# Mutating a minibinder against restriction endonuclease subunit S

The target was restriction endonuclease subunit S from Lactobacillales, possibly a single domain of it.

Target sequence: MTGQDLKNSILQLAIQGKLVEQREEEGTAKELLEKIEAEKKQLIKEGKIKKQKALPDIKEDEIPFDIPKSWEWVRFGEMVNFNMGKTPPRSEPKYWKDDYNWVSIADMISDGYILETKEKISEIALNEKFKMSLVPKGTLLMSFKLTVGRVSILDIDAVHNEAIISIYPYADLEESIRNYLFTMLPLLSTYGETKGAIKGKTLNSTSLNNLLIPLPH

Starting binder sequence: MDLRGVKVKNLKDLREFVERVFKEFPGDPEKRAKVFEAFLERNFGGDPDFANVKAQFRKIEQEAKKNKLSLEETRDVLFVFLRFWFSRALMRRQ

Structure prediction before any mutation:
């Protein structure tokens, strides 16, 4: 058994709800989902997000393992907003100046914090390719191309390339949902591959939206 | 340095704490165990799962030794376990 195998064993018990006794007085995932849906409705009313197309119902044959009755299976796209990044054209020097951090997979530290980037982009690139919008410090990033499921938390403001998503959980009181996903996404992303959603294929926004998350309270 | 009393407020502090314990006591697993037990008591002592947390911690240490994991591998495995429990402890305080 390798060190990685032992880590995965710990995480597997955690996502099955077997590391912590489940107590009804601590609430349910259904209550959290109600808060998530309420926040999404408010953000749509405020014009801050667009109404999402309904994701497919979760079928029994998609479910990779049993979870406690107080937990719920949820599609990733139902509980988070996520954004892909971009790579400005490398042949255009106007985009590549030392103005703003730009994260590539090489900058992502597995299960760690990103303190710096090897490359930076210009203000022109930020304006033209990223709508003058930086991803803020504290945001969870996950790779989903080439190295699937590597996670890092930004300790800087930055943008990132298209092989990475920035993840914004709804109803995330005290970053608890972010912390859960930071711990569990590396393992959870492998179950998509096992059940055929990501069978050795490049992930896209559809397969990311459909990724199954066992949601505790 | 008395690492047993160090406060850990967030996951970033936890990573630094674990790295420090292993740097301070690389050849002394019993001393590391005492420091981690004090940490677990401080953060989970009032938690109804505390006895189970201690048992799981000890099983992980035994598996690391049985499989002859390097010092670095053992550190990283214990960090994953402590990160999960610490995150749950933070969630329960809210």
């Amino acid at each position: 058994m390798t060190g990685q195998d032992l880590k995965n064993s710990i995480l597997q018990l955690a996502i099955q709800g077997k590391l912590v006794e489940q107590r009804e007085e601590e609430g349910t995932a259904k209550e959290l989902l109600e808060k998530i849906e309420a926040e999404k409705k408010q953000l749509i009313k405020e014009g801050k997000i667009k109404k999402q197309k309904a994701l497919p119902d979760i079928k029994e044959d998609e479910i990779p393992f049993d979870i406690p009755k107080s937990w719920e299976w949820v599609r990733f796209g139902e509980m988070v907003n996520f954004n892909m990044g971009k790579t400005p054209p490398r042949s255009e020097p106007k985009y590549w100046k030392d103005d703003y951090n730009w994260v590539s997979i090489a900058d992502m530290i597995s299960d760690g914090y990103i303190l710096e980037t090897k490359e930076k982009i210009s203000e022109i690139a930020l304006n033209e390719k990223f709508k003058m919008s930086l991803v803020p410090k504290g945001t969870l990033l996950m790779s989903f191309k080439l190295t699937v499921g590597r996670v890092s938390i930004l300790d800087i403001d930055a943008v990132h390339n298209e092989a990475i998503i920035s993840i914004y959980p709804y109803a995330d009181l005290e970053e608890s949902i972010r912390n859960y996903l930071f711990t569990m996404l590396p393992l959870l992303s492998t179950y998509g591959e096992t059940k055929g959603a990501i069978k050795g294929k490049t992930l896209n926004s559809t397969s990311l939206n459909n990724l199954l998350i066992p949601l505790p309270h | 340095m008395d690492l047993r009393g160090v406060k850990v407020k967030n996951l970033k502090d936890l990573r630094e704490f674990v790295e420090r314990v292993f740097k301070e006591f690389p050849g002394d697993p019993e001393k590391r165990a005492k420091v981690f037990e004090a940490f677990l008591e401080r953060n989970f002592g009032g938690d109804p799962d505390f006895a189970n947390v201690k048992a799981q911690f000890r099983k992980i240490e035994q598996e690391a030794k049985k499989n002859k994991l390097s010092l670095e591998e053992t550190r990283d495995v214990l960090f994953v376990f402590l990160r999960f429990w610490f995150s749950r402890a933070l969630m329960r305080r809210q």

All structures and binding changes described here were predicted by computer, not measured.

## 1. Position 69

Mutating binder leucine 69 to glutamate gave a design that scored below the starting sequence, which remained the incumbent, or best design so far. Leu69, in a loop, had rested against the target's Thr2 and Gly3. A charge may suit that spot poorly, but the mutant could not be placed reliably on the target.

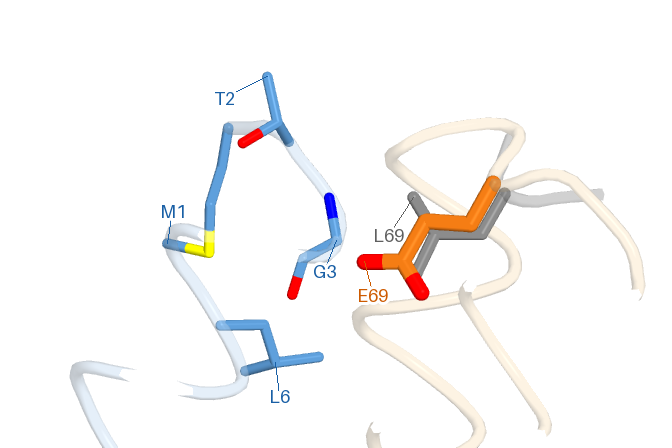
Leucine 69 to glutamate near target Thr2 and Gly3, with the old side chain gray, the new one orange and target residues blue. The close-ups each come from a single predicted structure, whose polar contacts are dashed; some don't hold up in repeat predictions, and the text doesn't count them.

## 2. Position 88

With arginine 88 changed to tyrosine, the design was predicted to bind more tightly and became the incumbent. Both side chains, on the binder's fourth helix, touched target Val20, but an aromatic ring probably makes a better partner for valine than a charged chain. Binder Asn52, Phe81 and Ser87 also picked up contacts.

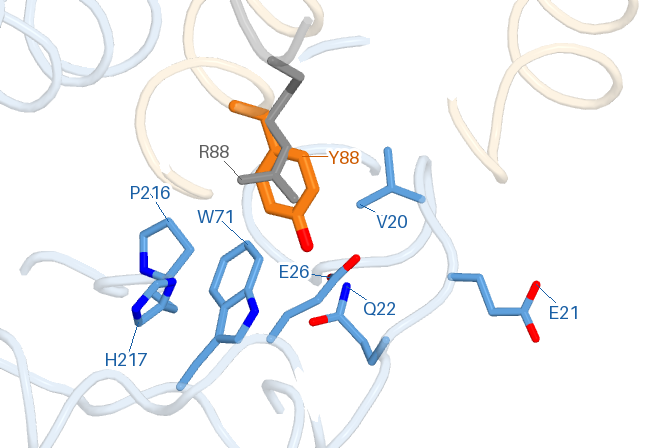
Arginine 88 to tyrosine, with target Val20, Gln22 and Pro216.

## 3. Positions 73 and 92

Glutamate 73 to serine, together with arginine 92 to methionine, scored below the incumbent. On the fourth helix, Ser73 lost contact with target Gly3. Met92 lay against target His217, escaping the like charge of Arg23 but surrendering a salt bridge to Glu26. Either loss could have been responsible.

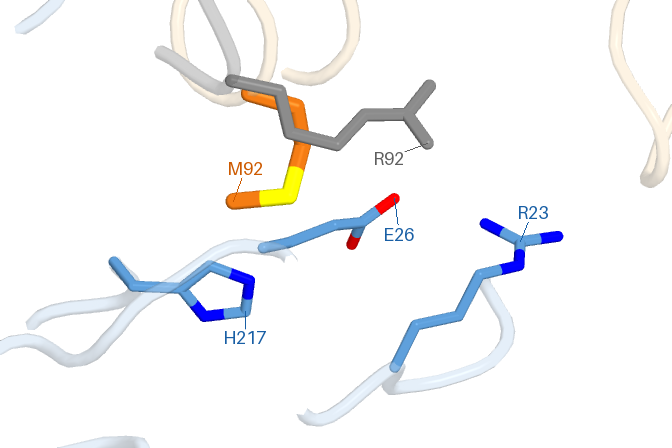
Arginine 92 to methionine, with target Arg23, Glu26 and His217.

## 4. Position 87

Serine 87 to asparagine scored about level with the incumbent and was not kept. This fourth-helix serine had hydrogen-bonded to the backbone of target Asn179. Asparagine bonded to Asn179 and the Ser176 backbone, but other contacts came and went, perhaps cancelling any benefit.

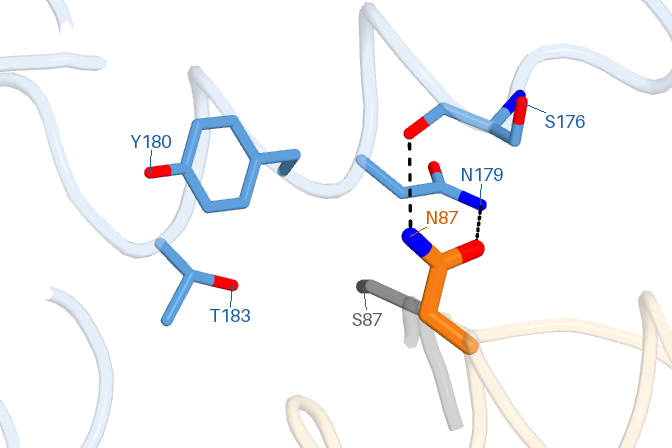
Serine 87 to asparagine, with target Ser176, Asn179 and Tyr180.

## 5. Position 80

Changing valine 80 to alanine produced a new incumbent, predicted to bind more tightly. Valine had touched target Lys7 and Leu11, whereas alanine reached only Lys7. The smaller side chain may have let the fourth helix settle closer: binder Glu73 gained a hydrogen bond to the target's Gly3 backbone, although binder Arg83 now lay near the like-charged Lys7.

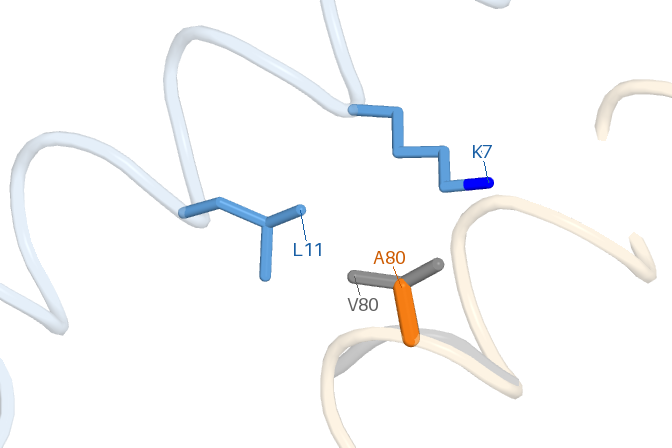
Valine 80 to alanine, with target Lys7 and Leu11.

## 6. Position 52

Asparagine 52 to glutamine, on the third helix, left predicted binding essentially unchanged, so the incumbent stayed. The longer amide kept a hydrogen bond to the target's Leu19 backbone, added another to the Glu21 backbone and touched Val20. Such exposed bonds may gain little over bonds to water.

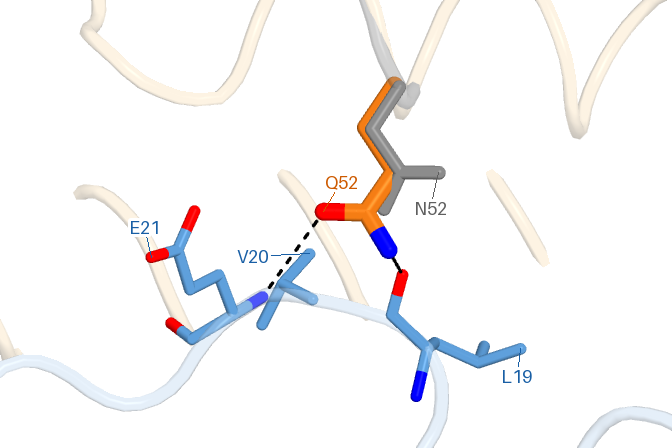
Asparagine 52 to glutamine, with target Leu19, Val20 and Glu21.

## 7. Positions 15 and 90

The design combining arginine 15 to alanine with leucine 90 to glutamine scored far above the incumbent and replaced it. On the first helix, Ala15 gave up a hydrogen bond to the target's Asp111 backbone and most contact with Tyr113. On the fourth, Leu90 had only grazed a polar patch, where Gln90 now met target Ser176 and hydrogen-bonded to Asn179 and the Glu174 backbone. That polar match plausibly helped, though neither mutation was tested alone.

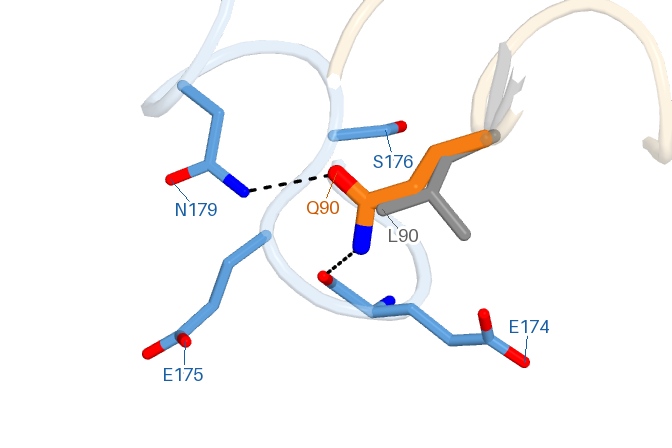
Leucine 90 to glutamine, with target Glu174, Ser176 and Asn179.

## 8. Position 85

Tryptophan 85 to alanine was predicted to bind far more weakly than the incumbent. The large ring, on the fourth helix, had covered target Leu19 and Val20, while alanine made no lasting contact. Binder Pro48 and Gln56 lost hydrogen bonds too, suggesting that the ring also steadied the surrounding interface.

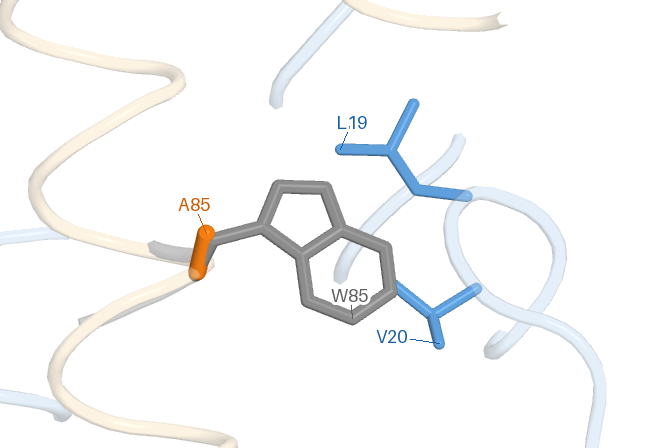
Tryptophan 85 to alanine, with target Leu19 and Val20.

## 9. Position 84

Replacing the neighbouring residue, phenylalanine 84 to leucine, put the design far below the incumbent. Phenylalanine had spanned target Ala14, Leu19, Val20 and Met184, but leucine held only Ala14 and Met184. Being hydrophobic was apparently insufficient without the ring's reach.

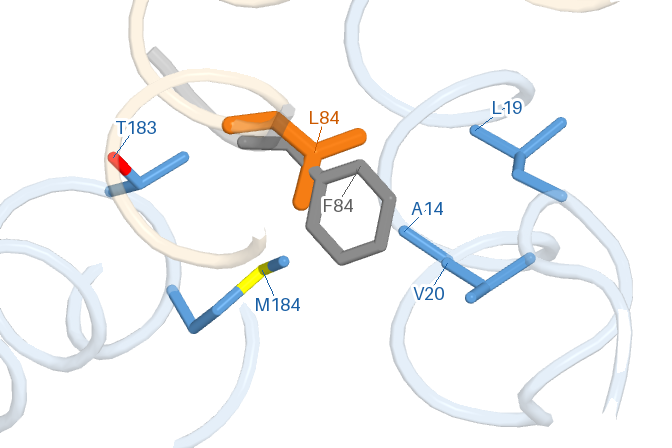
Phenylalanine 84 to leucine, with target Ala14, Leu19, Val20 and Met184.

## 10. Positions 56 and 85

Pairing glutamine 56 to asparagine with tryptophan 85 to alanine gave much weaker predicted binding. Asn56, on the third helix, preserved glutamine's contact and hydrogen bond with target Leu19, while Ala85 again let go of Leu19 and Val20. Removing the tryptophan alone had been very costly, so it probably explained this result.

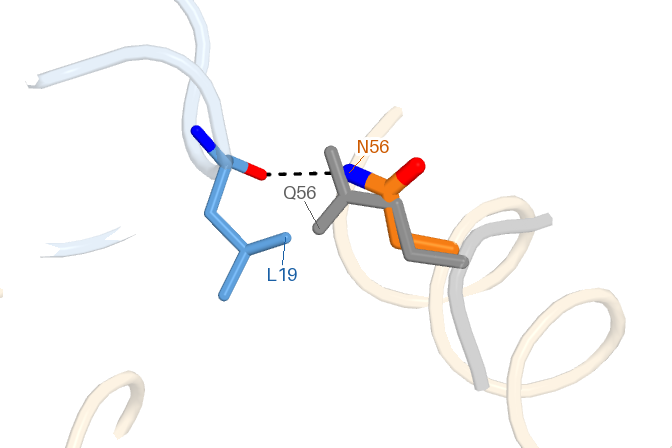
Glutamine 56 to asparagine, with target Leu19.

## 11. Position 87

Serine 87 to alanine scored much like the incumbent and was set aside. Both residues sat against target Asn179 and Tyr180, so the serine hydroxyl appeared dispensable.

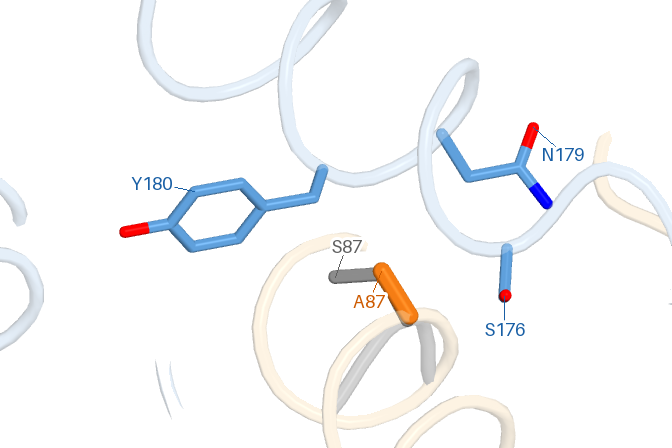
Serine 87 to alanine, with target Ser176, Asn179 and Tyr180.

## 12. Positions 90 and 94

A design carrying glutamine 90 to leucine and glutamine 94 to methionine was predicted to bind more weakly than the incumbent. Leu90 still touched target Ser176 but could not hydrogen-bond to Glu174 or Asn179. Met94, at the binder's tip, stayed against target Leu173 but lost the bonds to its backbone and to Ser176. This patch seemed to prefer polar partners, although the two effects could not be separated.

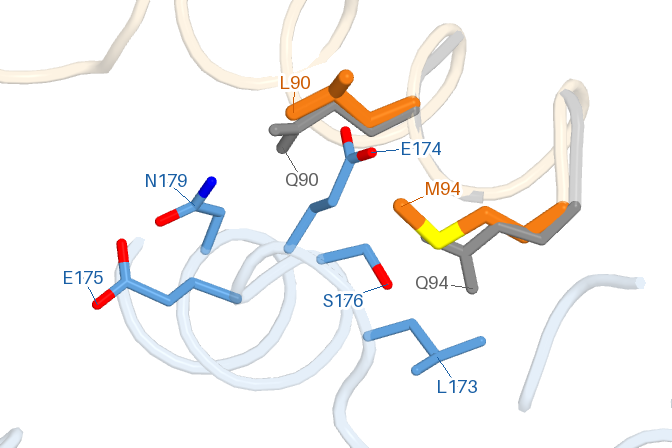
Glutamine 90 to leucine and glutamine 94 to methionine, with target Leu173, Glu174, Ser176 and Asn179.

## 13. Positions 69 and 90

Leucine 69 to isoleucine plus glutamine 90 to serine scored below the incumbent. Ile69 retained target Thr2 and Gly3 and added Leu6. The short Ser90 hydrogen-bonded to target Glu174 but no longer reached Ser176 or Asn179. Binder Glu73 and Val77 also lost interactions with target Gly3, so either mutation might have mattered.

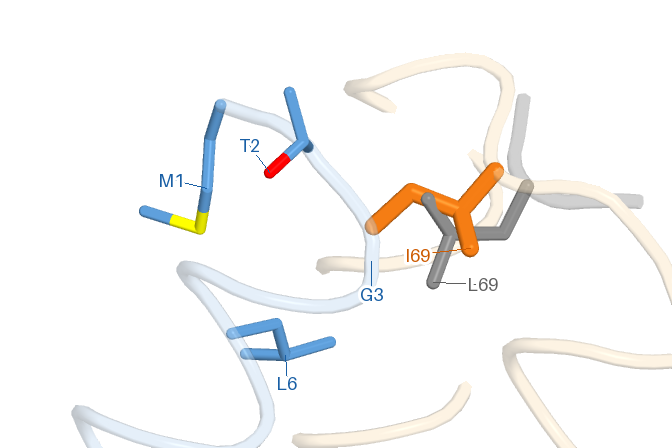
Leucine 69 to isoleucine, with target Thr2, Gly3 and Leu6.

## 14. Positions 87 and 92

Serine 87 to threonine with arginine 92 to methionine weakened predicted binding. Thr87 kept serine's contacts, and Met92 touched target Glu26 and His217 without a salt bridge. Since position 87 had tolerated other mutations and both Met92 designs scored below their incumbents, the lost charge pair was the likelier cause.

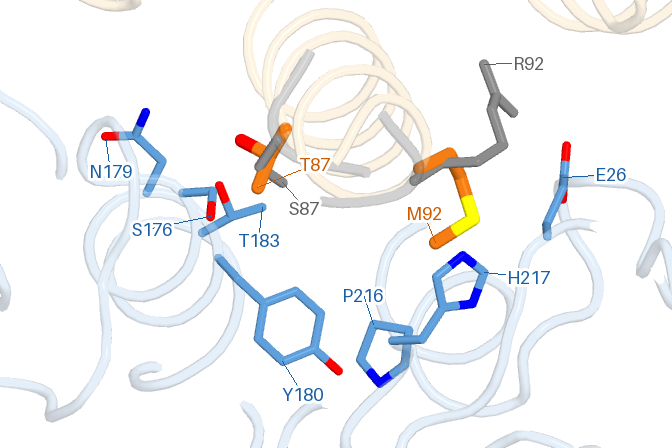
Serine 87 to threonine and arginine 92 to methionine, with target Glu26, Asn179, Tyr180 and His217.

## 15. Positions 73 and 85

With glutamate 73 to leucine and tryptophan 85 to valine, the design scored far below the incumbent. Leu73 lost the hydrogen bond to the target's Gly3 backbone, and Val85 only brushed Val20, leaving Leu19 behind. This resembled the earlier tryptophan removals, though Leu73 may have contributed.

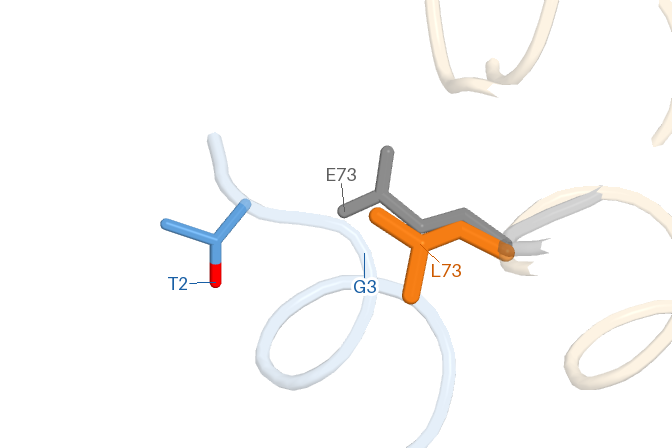
Glutamate 73 to leucine, with target Thr2 and Gly3.

## 16. Positions 80 and 90

Alanine 80 to glutamine, alongside glutamine 90 to threonine, was predicted to bind much more weakly. Gln80 reached target Leu11 and hydrogen-bonded to the Lys7 backbone, but the bond from binder Glu73 to Gly3 disappeared, as though renewed bulk had nudged the helix away. Thr90 lost glutamine's hydrogen bonds and scarcely met target Ser176. Both mutations could have hurt.

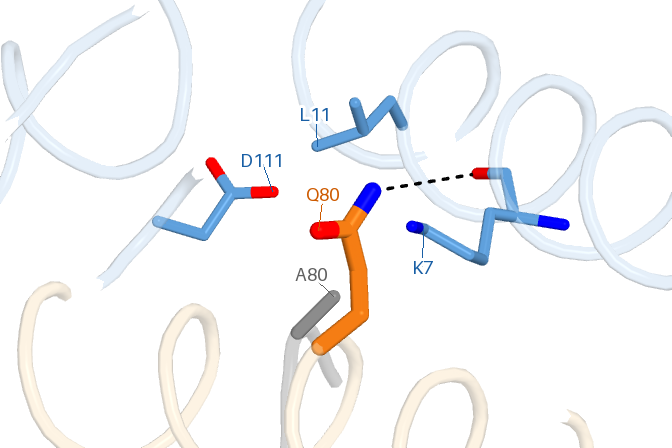
Alanine 80 to glutamine, with target Lys7 and Leu11.

## 17. Positions 83 and 84

Combining arginine 83 to histidine with phenylalanine 84 to proline left the design far below the incumbent. Arg83 had formed a salt bridge with target Asp111 and a hydrogen bond with Thr183, next to the hydrophobic contacts of binder Phe84. No dependable binding arrangement emerged for the mutant. Histidine is shorter and usually neutral, and proline disrupts helices, so either could have been damaging.

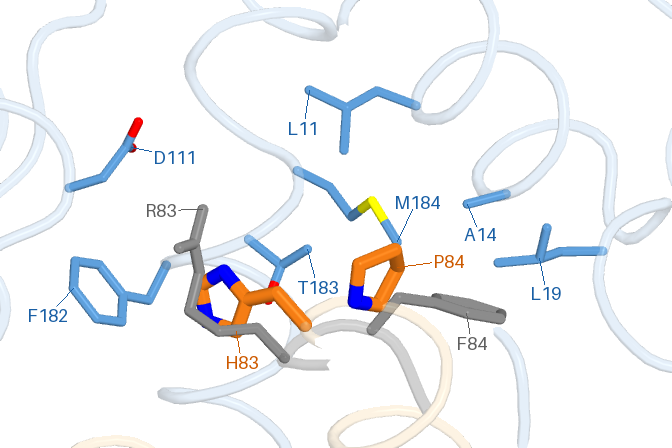
Arginine 83 to histidine and phenylalanine 84 to proline, with target Ala14, Leu19, Asp111, Thr183 and Met184.

## 18. Position 94

Glutamine 94 to arginine made no clear difference to predicted binding and was not adopted. Arg94 lost glutamine's hydrogen bonds to target Leu173 and Ser176 and found no stable partner. Those bonds therefore seemed expendable, pointing to position 90 as the likelier source of the loss in design 12.

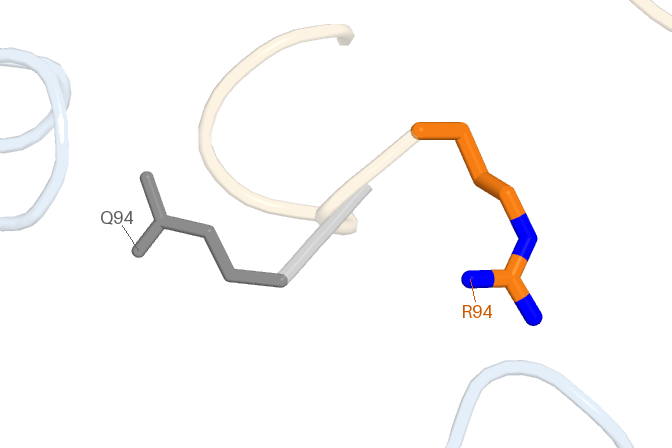
Glutamine 94 to arginine, with the old binder laid onto the new pose and no target residue close enough to draw.

## What the predictions favored

The best was design 7, which scored far above the start. It carried arginine 15 to alanine, valine 80 to alanine, arginine 88 to tyrosine and leucine 90 to glutamine.

Final binder sequence: MDLRGVKVKNLKDLAEFVERVFKEFPGDPEKRAKVFEAFLERNFGGDPDFANVKAQFRKIEQEAKKNKLSLEETRDVLFAFLRFWFSYAQMRRQ

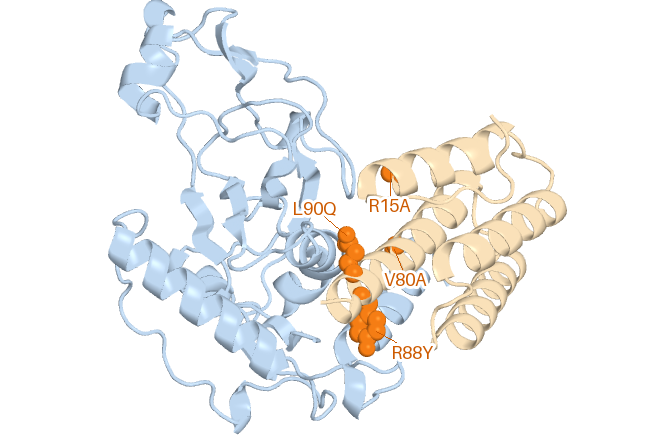
The final complex, with the target pale blue, the binder pale orange and side chains that differ from the start as orange spheres.

The predictions favored a fourth helix presenting large aromatic side chains to the target's hydrophobic surface around Leu19 and Val20. Binder Phe84 and Trp85 had the clearest support, and tyrosine outscored arginine at 88. Position 80, facing target Lys7, did best with a small residue.

With less certainty, because the mutations came in pairs, they favored glutamine at binder position 90 for target Glu174 and Asn179, arginine at 92 for Glu26, and keeping arginine at 83 for Asp111. Binder positions 52, 87 and 94 tolerated the single mutations tried, and extra hydrogen bonds did not guarantee tighter predicted binding.

The changes to avoid, by these predictions, were shrinking the rings at 84 or 85, adding bulk at 80, putting glutamate at 69 and, probably, removing the long amide at 90 or the positive charge at 92.